User: The site is a patch of a bacterial transcriptional regulator where charged side chains mingle with hydrophobic ones. How can a nanobody repay the cost of stripping water from such a surface?

Target sequence: MKAIIEVKRRGSVFNPARKQIAEAGRGRTPDYRLSFESARTLFAELTPARLDLLNTLRGLGPSSVYALAKAAGRNYSNVHTDIARLTELGLVDRNEDDTVEVKFNAVEIRMALEQAA

Starting nanobody: QVQLVESGGGPVEAGGSLRLSCAASGRTLDNYAVAWFRQAPGKEREFLSVLFATPGATSIADSVKGRFTMSRDPAKITVYLQMNGLKPEDTAVYYCAATSRGVYGPSQMEKDMEDWGQGTQVTVSS

The predicted pose of the binder on its target:
């Protein structure tokens, strides 16, 4: 399962999603699609530090935020804030025992460019 | 807690369009994630789309991508689900739901919702 993070195109080109359905594969868990209205909004939320944190957490498996901060070599308060924001966007799962985890095996960031004039 | 009211459902011919509305009674939803679900007869409730509290962030299920679009009015009181190219398989009760808490991925989205509307029926004839 992948997280596909997209920037919406202005003017909303409404295309059939047939290509992406084929990529989901038969009987496999569908990819998680997160869309932002602009690149500015996307990278304001998905900073390099937060993207690195997703990768570190993926490698650890289910972890406390404290253990994650230690593994990332980062300040606990800042990691706690970053995890809270990533959780609000559905990129981090919080388990019943308050551990957090990343169930995606990849993150893809996609931005369709304008068609040439 | 907010009270949610859906509207805009009804009968429609295959290939047609409907726009569903979800309004919060007496308050804005600017700090809420708002989602649409549907439940067809004899099936489990299915996640369709969410508009996150984060401005401009949305997610949509692959099953309806390209046909359904979520939006919010400028006053942030009403959230819409635009449904195009409707098929008989889209016949279901459609629910809006909202939460001010975190949303933990699509598999847990339903469990994360704090407030639910009563639902609006959409019936797509062949």
């Amino acid at each position: 399962m992948k997280a596909i993070i997209e920037v919406k195109r202005r003017g909303s080109v409404f295309n059939p999603a047939r290509k992406q359905i084929a990529e989901a594969g038969r009987g496999r868990t569908p990819d998680y699609r997160l869309s932002f209205e602009s690149a500015r909004t996307l990278f304001a939320e998905l900073t390099p530090a937060r993207l690195d944190l997703l990768n570190t957490l993926r490698g650890l498996g289910p972890s406390s935020v404290y253990a994650l901060a230690k593994a990332a070599g980062r300040n606990y308060s800042n990691v706690h804030t970053d995890i809270a924001r990533l959780t609000e966007l559905g990129l981090v799962d919080r388990n019943e025992d308050d551990t957090v985890e990343v169930k995606f095996n990849a993150v893809e960031i996609r931005m369709a460019l304008e068609q040439a004039a | 807690q907010v009270q949610l009211v859906e509207s805009g459902g009804g009968p429609v011919e295959a290939g047609g369009s409907l726009r569903l509305s979800c309004a919060a009674s007496g308050r804005t939803l600017d700090n809420y994630a708002v989602a649409w679900f549907r439940q067809a007869p004899g099936k489990e409730r299915e996640f369709l789309s969410v508009l996150f509290a984060t401005p401009g962030a949305t997610s949509i299920a692959d099953s309806v991508k390209g046909r359904f679009t979520m939006s919010r009015d400028p006053a942030k009181i009403t959230v819409y689900l635009q449904m195009n190219g409707l098929k008989p398989e889209d016949t279901a009760v459609y629910y809006c739901a909202a939460t001010s808490r975190g949303v933990y991925g699509p598999s847990q989205m339903e469990k994360d919702m704090e407030d639910w509307g009563q639902g609006t029926q959409v019936t797509v004839s062949s």

Reply: It must replace lost hydrogen bonds and fit closely against nonpolar groups. All structures and outcomes here are computed predictions for the interface, not measurements. Numbering is sequential along each chain, not an antibody scheme.

User: What does the first trial, G56N with S59D in the nanobody's CDR2, do?

Reply: The starting design has no reliable placement, so neither residue has known partners. The pair is predicted to be deleterious. The variant is also unplaced, leaving no contacts to explain why.

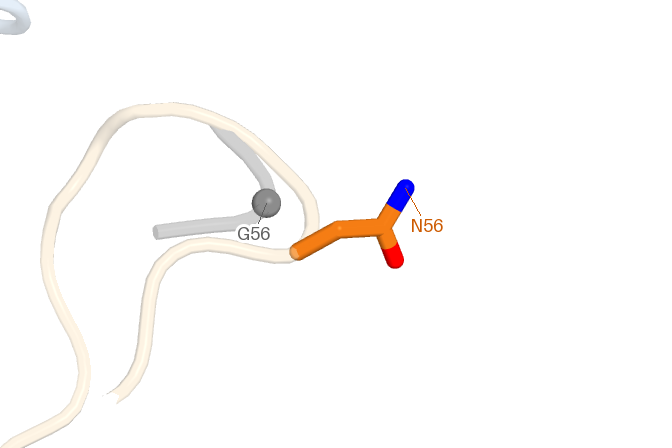
G56N, with the old binder laid onto the new pose; close-ups show old side chains gray, new ones orange and target residues blue, though none is near enough here. Only one of the repeated predictions is pictured each time, with dashes for its possible hydrogen bonds; only those that persist from model to model count as bonds in the text.

User: And T58S in CDR2 with G105D in CDR3?

Reply: Again the original contacts are unknown. This is inferior to the start by the score, and its position remains uncertain.

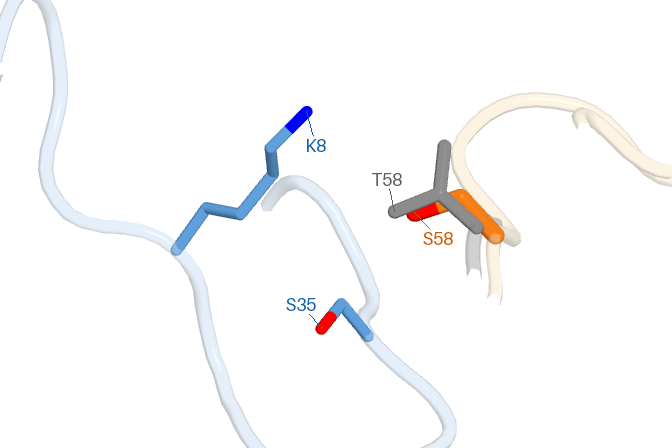
T58S with target K8 and S35.

User: What about G56A with Y104V?

Reply: Neither has an established partner. The changes are predicted to be deleterious and yield no dependable pose, so the start stays.

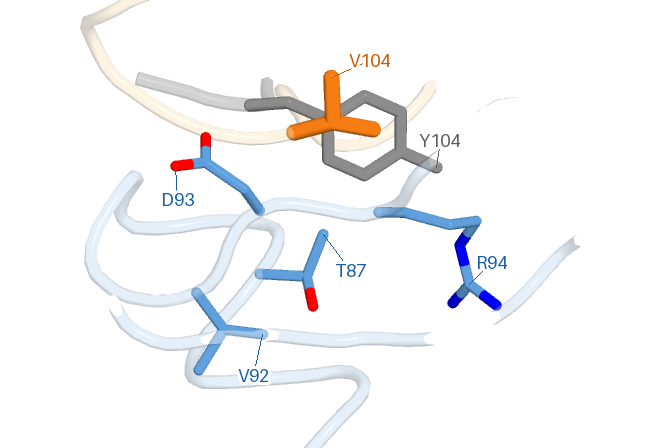
Y104V with target T87, V92, D93 and R94.

User: How do V103E and P106H fare in CDR3?

Reply: Neither old residue has assignable contacts. The variant is far superior by the score and becomes the best design so far. It now docks convincingly. E103's backbone hydrogen-bonds to target R94, while H106 rests against target Y32, G90 and F104 and hydrogen-bonds to G90 and D93. Histidine offers a flat ring and hydrogen-bond donors that proline lacks, which may matter, though neither change is isolated.

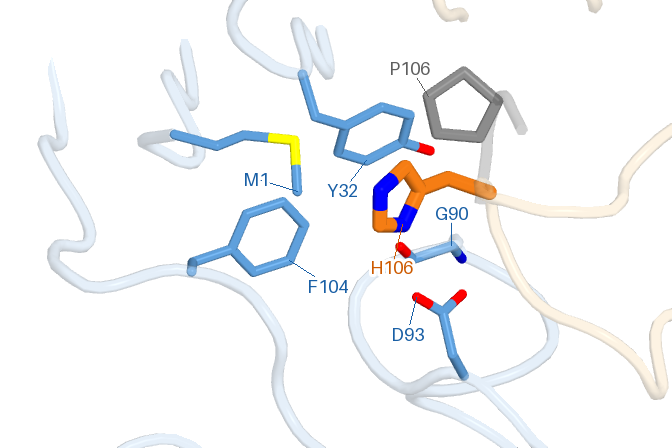
P106H with target M1, Y32, G90, D93 and F104.

User: Building on that, T58M with D112G?

Reply: T58 pairs backbone to backbone with target S35, and D112 has no lasting contact. The result is predicted to be neutral, so neither is kept. M58 preserves the pairing, which needs no particular side chain. H106 gains contact with target M1, but bonds to target D31 and R94 disappear, perhaps offsetting that.

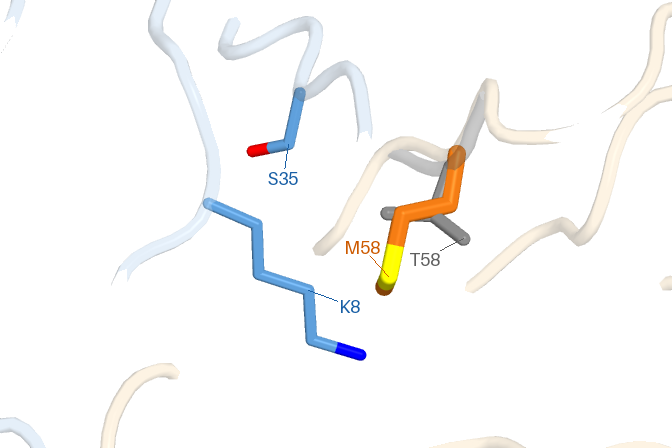
T58M with target K8 and S35.

User: Suppose T58M comes with E103I instead.

Reply: T58 has its S35 pairing, and E103 its backbone bond to target R94. This combination is predicted to be beneficial, and both changes carry forward. M58 keeps the pairing, I103 lies against target E88, and binder Y104 and G105 gain contacts with target T87. Removing a negative charge near E88 plausibly helps, although isoleucine is not tested alone.

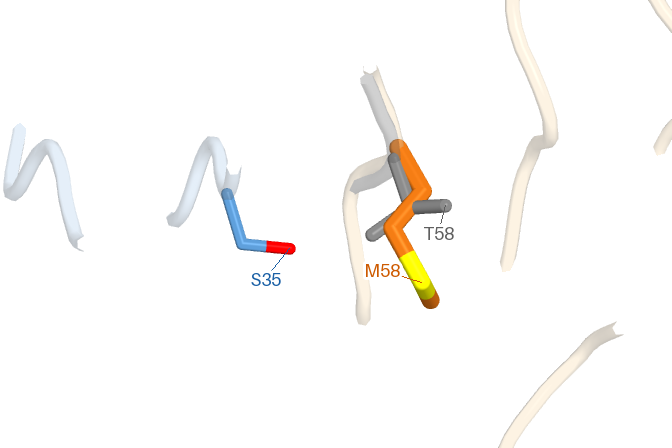
T58M with target S35.

User: What happens with G56R, I103H and S107G?

Reply: G56 shares a backbone hydrogen bond with target E37, I103 touches E88, and S107 bonds to target D93 and K103. By the score, this is far inferior to the best design so far. No credible pose survives. Losing the serine hydroxyl could contribute, but so could either other change.

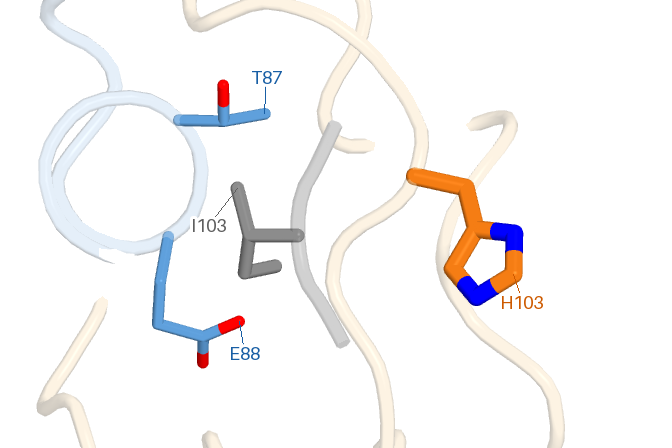
I103H laid onto the earlier design's pose, with target T87 and E88.

User: And S59E with G105A?

Reply: S59 sits against target Y32 and bonds to the R33 backbone, while G105 pairs with the T87 backbone. The pair is predicted to be strongly deleterious. Docking becomes uncertain, possibly because these close approaches leave little room for larger side chains.

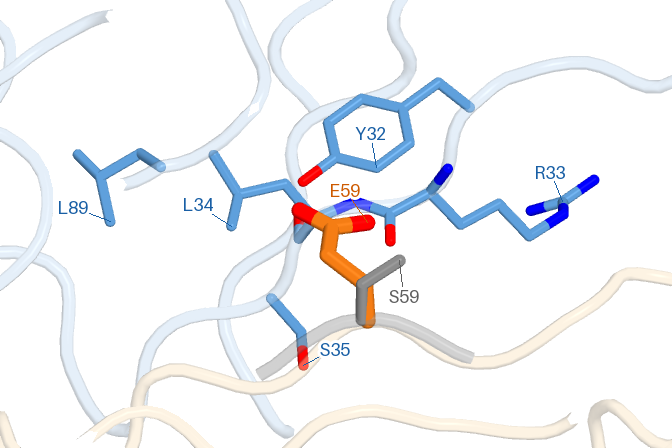
S59E laid onto the earlier design's pose, with target Y32, R33, L34, S35 and L89.

User: What of G56K, Y104L and S107H?

Reply: G56 bonds to target E37, and S107 to target D93 and K103. Y104 leans on target T87 and R94, pairing with the latter's backbone. The variant scores as far inferior. It has no trustworthy placement, so contacts cannot identify the cause.

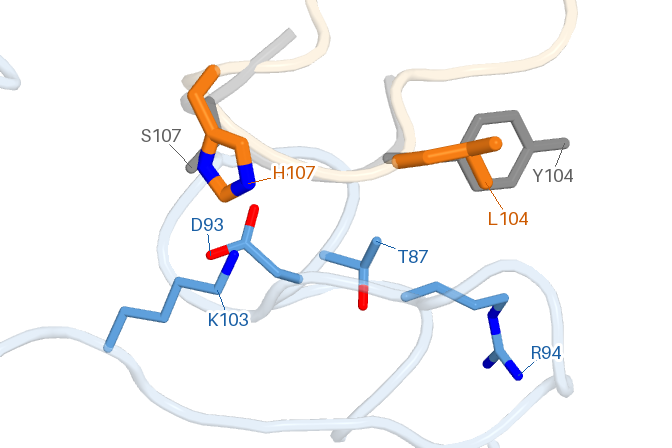
Y104L and S107H with target T87, D93, R94 and K103.

User: How about D30S in CDR1, with I103D and H106F?

Reply: D30 has no steady partner, and I103 touches target E88. H106 nestles among target M1, Y32, G90 and F104, bonding to G90 and D93. These changes are predicted to be strongly deleterious. S30 stays unengaged, and D103 trades E88 for a backbone bond to R94. F106 keeps Y32, G90 and the backbone bond to D93, but loses M1, F104 and the G90 hydrogen bond. A ring alone may be insufficient, and an acid near E88 may add to the cost.

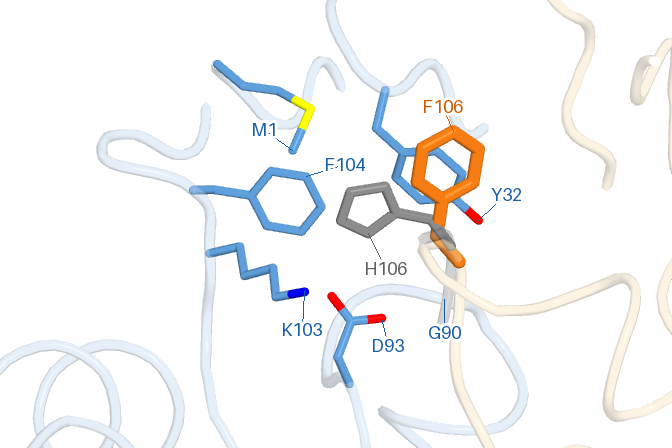
H106F with target M1, Y32, G90, D93, K103 and F104.

User: What do Y104W, Q108N and D112G do together?

Reply: Y104 contacts target T87 and R94, while Q108 and D112 hold nothing consistently. The variant is superior by the score and becomes the best design so far. W104 retains the R94 backbone pairing and spreads over R94 and E96 instead of T87. N108 bonds to the R94 backbone, G112 remains free, and M58 now reaches target K8. The broader ring and shorter amide may both fit better, but the credit cannot be divided.

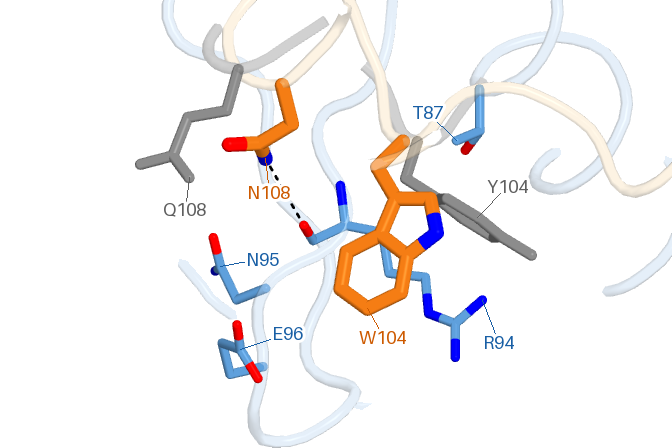
Y104W and Q108N with target T87, R94, N95 and E96.

User: From there, G56R with S107K?

Reply: G56 pairs with the target's E37 backbone, and S107 bonds to target D93 and K103. A strongly deleterious effect is predicted. R56 keeps its pairing and presses against E37. K107 keeps only the backbone bond to D93 and puts its positive charge beside target K103. Repulsion replacing hydroxyl bonds is a likely contributor.

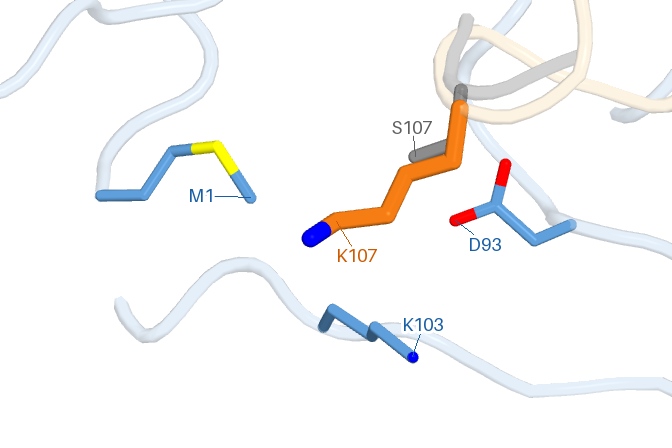
S107K with target M1, D93 and K103.

User: And F52K with S59R?

Reply: F52 lies on target L34, E88 and L89, and S59 contacts target Y32 and R33. The score makes this far inferior. The pose is no longer dependable. Lysine probably suits the leucines poorly, and arginine may crowd the serine's site.

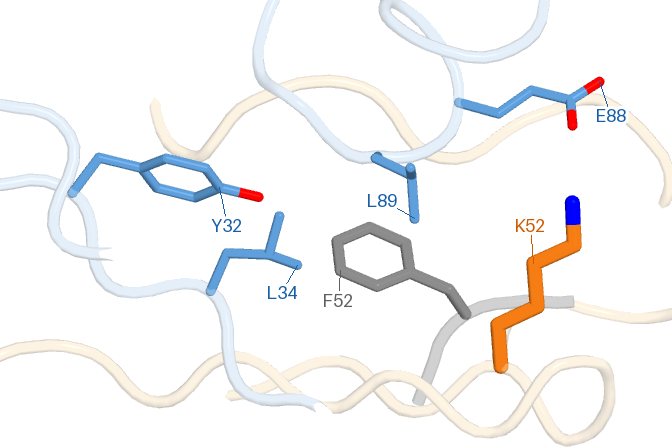
F52K laid onto the earlier design's pose, with target Y32, L34, E88 and L89.

User: What about G56A with G105S?

Reply: G56 bonds to target E37, while G105 only grazes target T87, G90, V92 and D93. Even these small additions are predicted to be strongly deleterious. A56 touches E37 but loses the backbone bond, and S105 bonds to D93. Binder F52, T54 and M58 each lose a contact while P55 gains some, suggesting that the loops shift unfavorably.

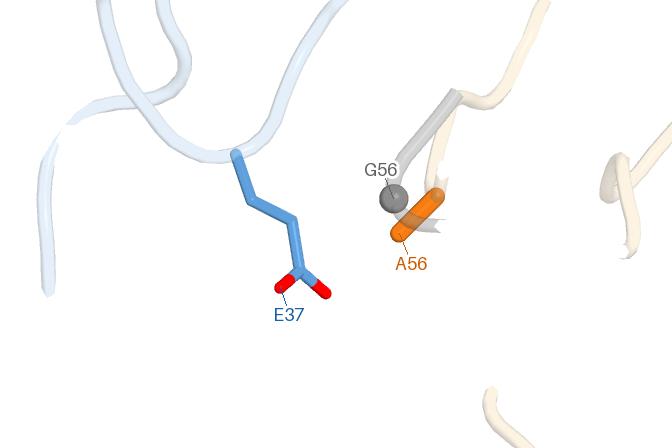
G56A with target E37.

User: And H106K with N108S?

Reply: H106 sits among target M1, Y32, G90 and F104, bonding to G90 and D93, and N108 bonds to target R94. The outcome is far inferior by the score. K106 keeps the backbone bond to D93 but leaves the pocket for the target's P30 backbone. S108 loses contact, and W104 and S107 lose backbone bonds. Lysine probably cannot replace the ring, and serine may be too short.

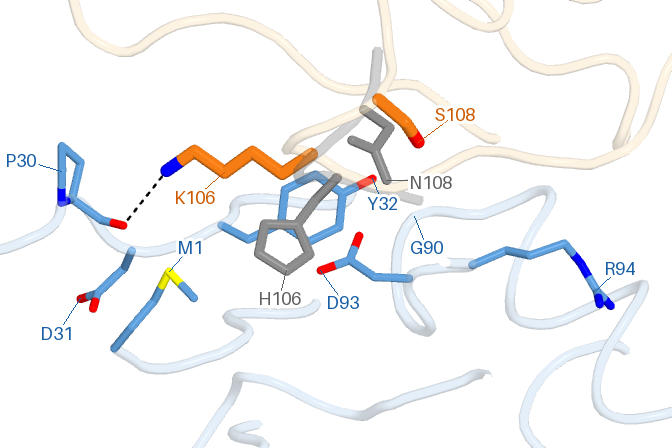
H106K and N108S with target M1, P30, D31, Y32, G90, D93 and R94.

User: Which design is best overall?

Reply: The one carrying T58M, V103I, Y104W, P106H, Q108N and D112G. It is far superior to the start by the score, with a confidently modelled interface.

Final nanobody: QVQLVESGGGPVEAGGSLRLSCAASGRTLDNYAVAWFRQAPGKEREFLSVLFATPGAMSIADSVKGRFTMSRDPAKITVYLQMNGLKPEDTAVYYCAATSRGIWGHSNMEKGMEDWGQGTQVTVSS

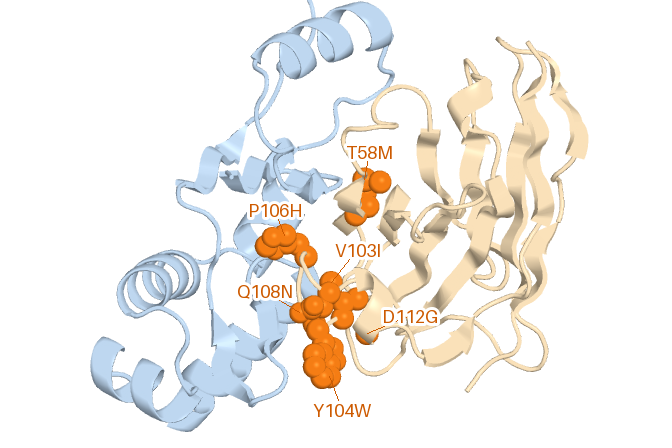
The final complex, with the target pale blue, the binder pale orange and side chains differing from the start as orange spheres.

User: So what does this target want from a binder?

Reply: The predictions favor a grip by two loops. In CDR2, aromatic F52 covers target L34 and L89, while G56, M58 and small, polar S59 hydrogen-bond along the target's backbone from R33 to E37. In CDR3, they favor a ring that can hydrogen-bond, H106, beside target Y32 and G90, and a small hydroxyl, S107, at target D93 and K103. Nonpolar I103 suits target E88, while broad W104 and the short amide N108 engage target R94. Binder D62 and K111 add salt bridges to target R33 and E96.

With the caveat that every change came in combination, the predictions argue against replacing binder glycines 56 and 105, placing charges at 52, 59 or 107, putting an acid at 103, or swapping H106 for phenylalanine or lysine.